The target is a TetR family regulatory protein from Mycobacterium. Its site is mostly helical, with a nonpolar patch bordered by polar and charged side chains.

Target sequence: MGFADASLETIVRNAGVTRGALYHHFADKTELFAAVFEQVEGEMAARMGDAVAAAGHGDPVEIMRLCAALWLDACADPEIQRIVLLEALAVLGWERWSAIGHRYNIGFVTALLTEAIESGSIPRQPIEATALTIMGALREATLYIARADDYHQARADAGVVMDRLLSALRTNAIG

Starting minibinder, 63 residues: MEELTDEEYRAVLLAYRFGLEGGDDPSEEERERIAEAVAELAKMPPSERPLSVRSFLRAMDAR

Co-folded model of the target and the binder:
Amino acid sequence: MGFADASLETIVRNAGVTRGALYHHFADKTELFAAVFEQVEGEMAARMGDAVAAAGHGDPVEIMRLCAALWLDACADPEIQRIVLLEALAVLGWERWSAIGHRYNIGFVTALLTEAIESGSIPRQPIEATALTIMGALREATLYIARADDYHQARADAGVVMDRLLSALRTNAIG
Amino acid sequence: MEELTDEEYRAVLLAYRFGLEGGDDPSEEERERIAEAVAELAKMPPSERPLSVRSFLRAMDAR
């Protein structure tokens, strides 16, 4: 290609669509990539929803730990890491990358925090600020994994840290 | 009449993801298998869909 021209030919061939339909739907390859990133974010959100339903227990802190682990596990996959974390930041920039992640996750995190506070598992605290702080910590853990030379060790280390941070939210964790 | 159906939209995104996951240029036979994998993945619910198109292709070939 032009890398772009060869990529587009392969995309339309593999998807069974016309080049015209592709161009009608996407103004440029940045918008196509943004849609791809949203698709992956949506798949992760759907997986988390199914995992929560399958778990069937009502401990919101453990559910948050499960969801964080699922997210970090996906980010340890080298093929996903290349697409979602490394290329996404370069193409979209930090602000758009983080805004898309926020859009797909904030409602879920907020619901879990609300339940945790109402059940007494977590002390009363500002829900929005807590949700954004947790999501920020998870986002930074994801970037830590993506930048590391040893992805598997970085995933393990990030997991330990995220487990401790989420467990520390519990009512009696400080005492 | 240039609109994508929902399935076609998902297929376009999946086909692009294959290109972003890297790897060597596929042979003609591999391209046909990739198109089959993209079509299969586009029909799957999001929660069941593997995040790696290449991993799904390998699993499909093993069957």

All structures and binding outcomes here are computed, not measured. Each design is made from the template, the best so far. Residues are the binder's unless assigned to the target.

Design 1 combines E8D, R17K, A35D and R49Y. Arg17 in helix 1 and loop residue Arg49 both form salt bridges with target Glu43. Should it bind worse than the template?

Prediction: Yes, far worse, with no reliable pose. Disturbing both arginines is a plausible cause.

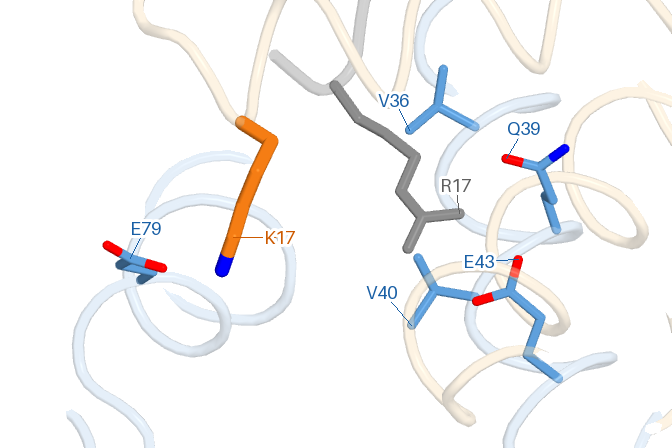
R17K overlaid on the template's pose near target Gln39 and Glu43, with the old side chain gray, the new orange and target residues blue. Here and below, any dashes link polar atoms that lie close in one sampled model; some don't hold up in repeat predictions, and the text doesn't count them.

Design 2 makes Y9R and L13E in helix 1. Tyr9 rests against target His25 and Phe26, and Leu13 against target Ala35, Val36 and Gln39. Would it bind less well?

Prediction: Yes, much less well, and no convincing complex emerges. These largely nonpolar contacts probably accommodate charges poorly.

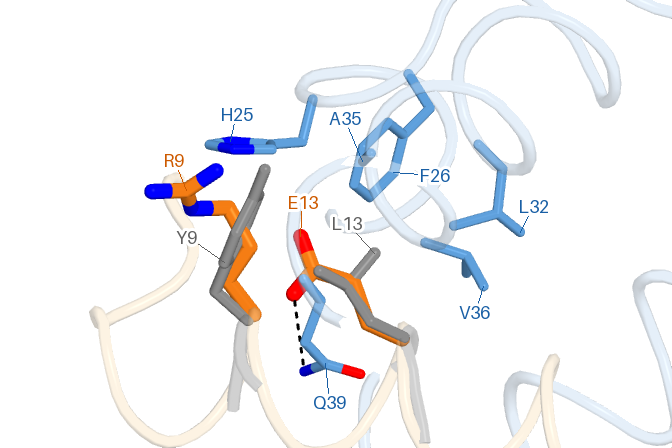
L13E and Y9R with target His25, Phe26 and Val36.

Design 3 carries E2V, L4N, R31K and A35Q. Leu4, in the opening loop, touches target Val17, Ala21 and His25. Where does it stand against the template?

Prediction: Behind it. Asn4 makes no lasting contact, a loss that seems to outweigh Gln35's new hydrogen bond to the backbone of target Arg13.

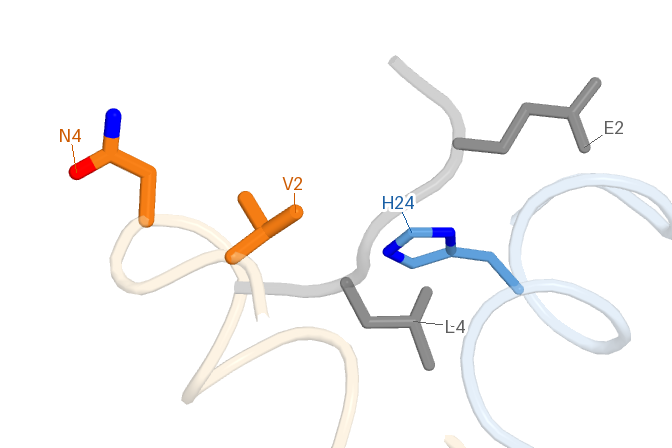
L4N and E2V near target His24, with the old binder overlaid on the new pose.

Design 4 pairs L13V with R17D. Both old residues touch target Val36, and Arg17 also hydrogen-bonds to target Gln39. Does it gain or lose predicted affinity?

Prediction: It loses heavily and cannot be placed reliably. An aspartate would likely repel target Glu43, which arginine attracts.

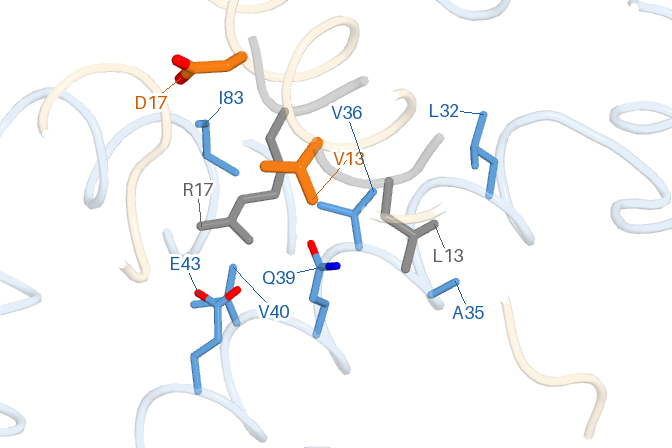
R17D and L13V overlaid on the template's pose near target Val36 and Glu43.

Design 5 makes E2I and L4F. Glu2 only grazes target Ala21 and His24, while Leu4 lies against target Val17, Ala21 and His25. Should binding be worse?

Prediction: Yes, worse. Ile2 meets target His24 and Phe4 reaches target Leu22, but Val12 loses that same leucine. The larger ring may crowd helix 1.

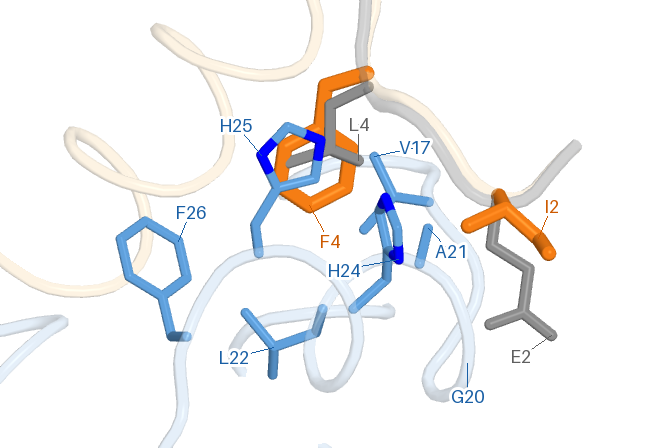
L4F and E2I with target Val17, Leu22 and His24.

Design 6 combines E8L, A11L, E28N and R58M. In helix 1, Glu8 touches target Val17 and Ala11 touches target Ala15; the other two make little or no contact. Would it bind less well?

Prediction: Yes, far less well, without a dependable pose. Leucine may be too bulky at position 11, though that substitution is not isolated.

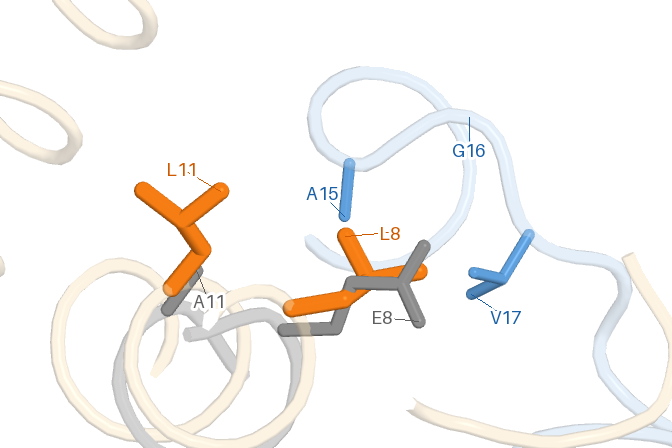
E8L and A11L with target Ala15, Gly16 and Val17.

Design 7 makes L13H and I34R. Leu13 sits against target Ala35, Val36 and Gln39, and Ile34 in helix 2 against target Asn14. Where does it stand?

Prediction: Behind the template. His13 hydrogen-bonds to target Gln39, but Arg17 loses its own bond there, and Arg34 hardly reaches target Asn14. Histidine may compete with Arg17 for a partner.

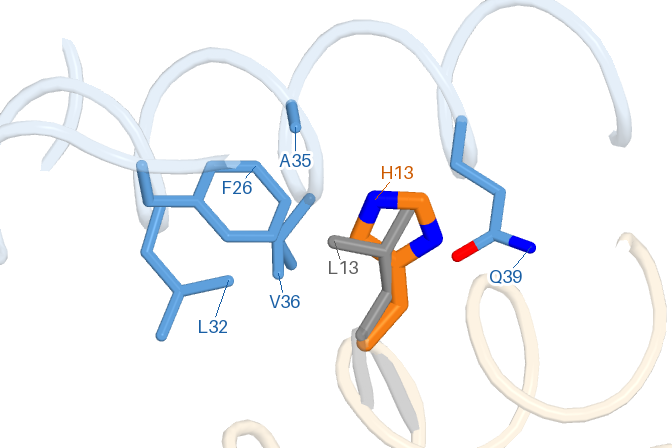
L13H with target Ala35, Val36 and Gln39.

Design 8 pairs M1E with L13V. Met1 has no regular partner, while Leu13 covers the patch around target Val36. Is predicted affinity gained or lost?

Prediction: Gained, and this becomes the template. Val13 keeps leucine's partners, Val12 reaches target Phe26, and Leu4 adds a backbone hydrogen bond with target His25. Leu20 shifts from target Ile83 to target Val36. A smaller nonpolar side chain may let the helix settle better, although M1E could contribute.

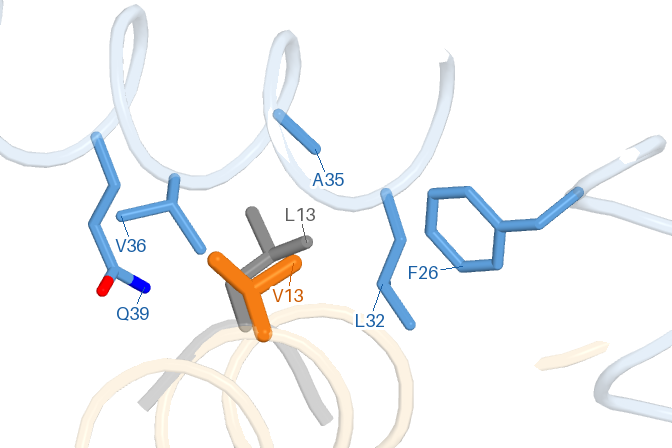
L13V with target Phe26, Ala35 and Val36.

Design 9 carries R10Y, E21R, P46V and R49E. Arg10 brushes target Gln39, Glu21 pairs with target Arg82, and Pro46 and Arg49 touch target Glu43. Should it bind worse than the template?

Prediction: Yes, far worse, with its placement uncertain. The two charge reversals could each turn a salt bridge into repulsion.

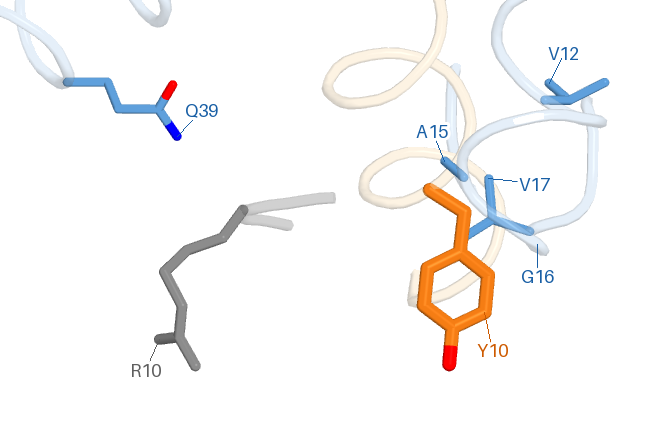
R10Y overlaid on the template's pose, with target Val17 and Gln39.

Design 10 combines A15Y, Y16W, R31H and R49M. Ala15 and Tyr16 share target Ile11, Tyr16 also meets target Phe33, and Arg49 pairs with target Glu43. Would it bind less well?

Prediction: Yes, less well. Trp16 reaches target Phe3 and Ala6 but leaves target Phe33, while Ala11 and Val12 lose target Ala15. Added bulk may displace helix 1, and Met49 cannot form the salt bridge.

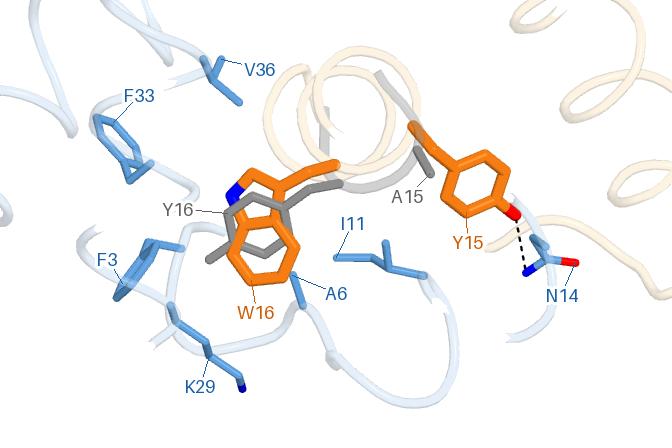
Y16W and A15Y with target Phe3, Ile11, Asn14 and Phe33.

Design 11 makes V13Q, D24E, I34F and S47A. Val13 contacts target Val36, Ile34 contacts target Asn14, and Ser47 hydrogen-bonds to target Asp50. How does it compare with the template?

Prediction: Far behind, with no trustworthy pose. Burying a polar glutamine and removing serine's hydroxyl are both possible costs.

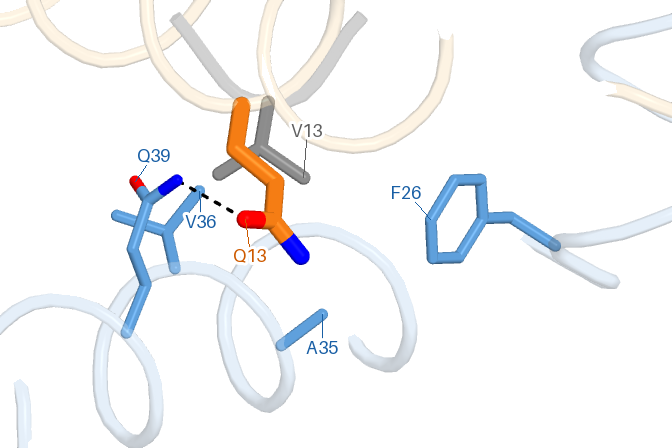
V13Q with target Phe26, Ala35 and Val36.

Design 12 pairs E21V with P46A. Glu21 in helix 1 forms a salt bridge with target Arg82 but lies near negatively charged target Glu79. Pro46 touches target Glu43. Does predicted affinity rise or fall?

Prediction: It rises, and both substitutions enter the template. Val21 nestles against target Glu79 and Ile83, while Ala46 keeps proline's contact. Less repulsion and more nonpolar packing probably outweigh the lost salt bridge.

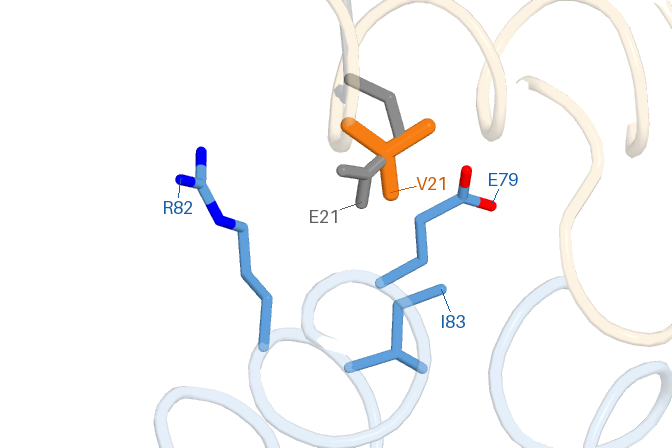
E21V with target Glu79, Arg82 and Ile83.

Design 13 carries G19L, V53M, R54M and A59E. Gly19 in helix 1 and Ala59 lack consistent partners; Val53 and Arg54 in helix 3 make backbone hydrogen bonds to target Glu79. Should it bind worse?

Prediction: No, better, and all four are carried forward. Leu19 meets target Ser7, Thr10 and Ile11, while both methionines keep the backbone bonds. Filling the space beside glycine is the likeliest explanation, though it is not tested alone.

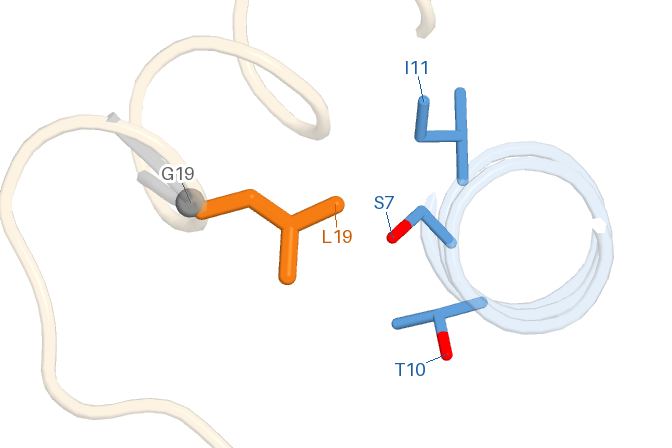
G19L with target Ser7, Thr10 and Ile11.

Design 14 makes E2M and L20S. Glu2 now hydrogen-bonds to target Thr18, and Leu20 in helix 1 rests on target Phe33 and Val36. Would it bind less well?

Prediction: Yes, less well. Met2 moves to target Gly20 and His24, and Ser20 retains only a backbone bond with target Arg82. Losing leucine's nonpolar packing is probably the main cost.

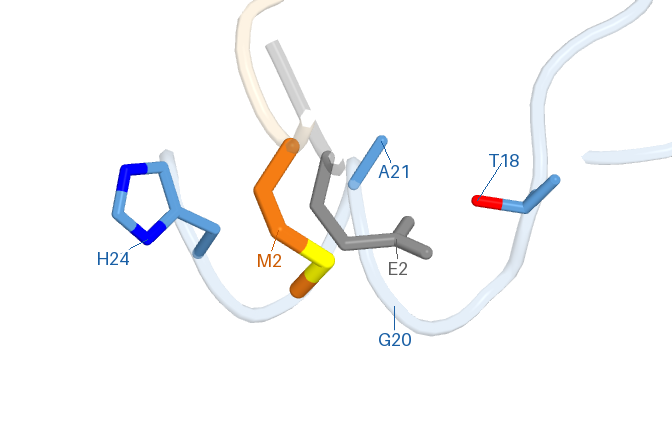
E2M with target Thr18, Gly20 and His24.

Design 15 pairs E2L with S55Q. Glu2 contacts target Thr18 and Ala21, while Ser55 in helix 3 skims target Glu79. Where does it stand?

Prediction: About level with the template, which stays. Leu2 touches target Gly20 and His24, and Glu3 gains a hydrogen bond to that histidine, perhaps offsetting the bond lost.

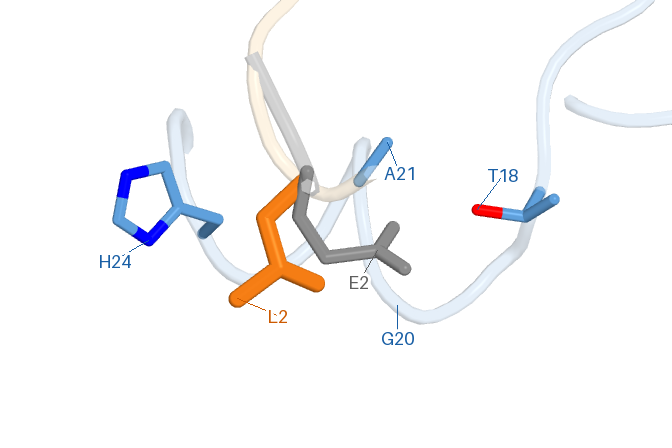
E2L with target Thr18, Gly20 and His24.

Design 16 makes R17N and M53H. Arg17 spans target Val36, Gln39, Val40, Glu43 and Ile83, while Met53 bonds to target Glu79 through its backbone. Does it gain or lose predicted affinity?

Prediction: It loses a great deal. Asn17 keeps only target Val36, apparently lacking arginine's reach and charge. A new hydrogen bond from His53 to target Glu43 does not compensate.

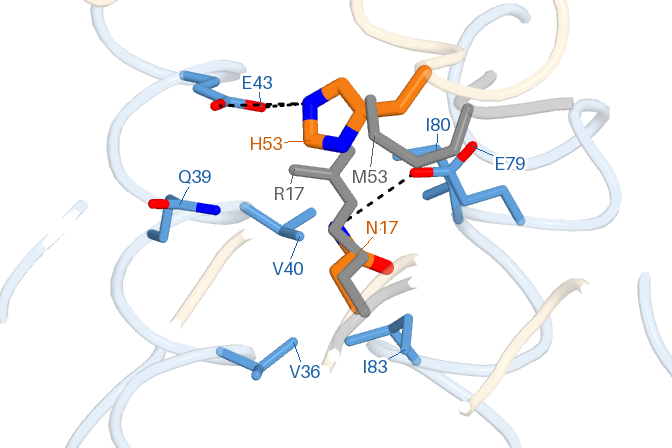
R17N and M53H with target Val36, Glu43 and Glu79.

Design 17 pairs E28L with A46L. Glu28 in helix 2 has no stable contact, and loop residue Ala46 touches target Glu43. Should it bind worse?

Prediction: Yes, worse. Leu46 keeps the same partner and Leu28 finds none, so the contacts do not explain the drop.

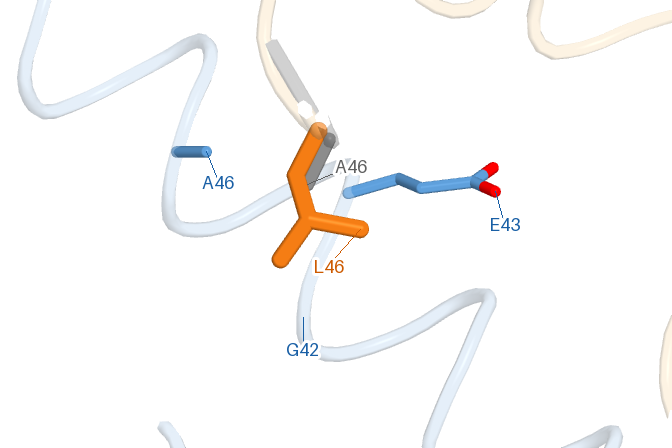
A46L with target Gly42, Glu43 and Ala46.

The best overall is design 13, predicted to bind far better than the start. It carries M1E, L13V, G19L, E21V, P46A, V53M, R54M and A59E.

Final sequence: EEELTDEEYRAVVLAYRFLLVGGDDPSEEERERIAEAVAELAKMPASERPLSMMSFLREMDAR

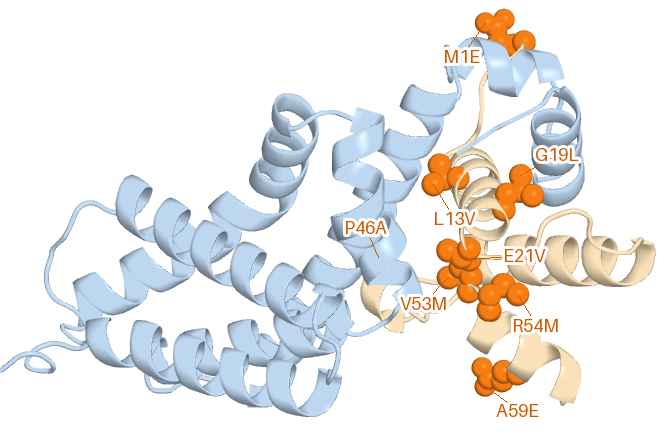
The final complex, with the target pale blue, the binder pale orange and side chains that differ from the start as orange spheres.

The predictions favor a largely nonpolar face on helix 1: compact Val12, Val13 and Val21, aromatic Tyr16, and leucines at 19 and 20, supported by loop residue Leu4. They also favor keeping partners for the target's acidic residues: Arg17 and Arg49 for target Glu43, Ser47 for target Asp50, and Ser52 and the helix 3 backbone for target Glu79.

Because substitutions come in groups, the cautions are inferences. Designs fare better in the models when they avoid bulk at positions 11, 15 and 46, polar side chains at 4, 13 and 20, a ring at 4, charge at 21, and replacement of Arg17 or Arg49.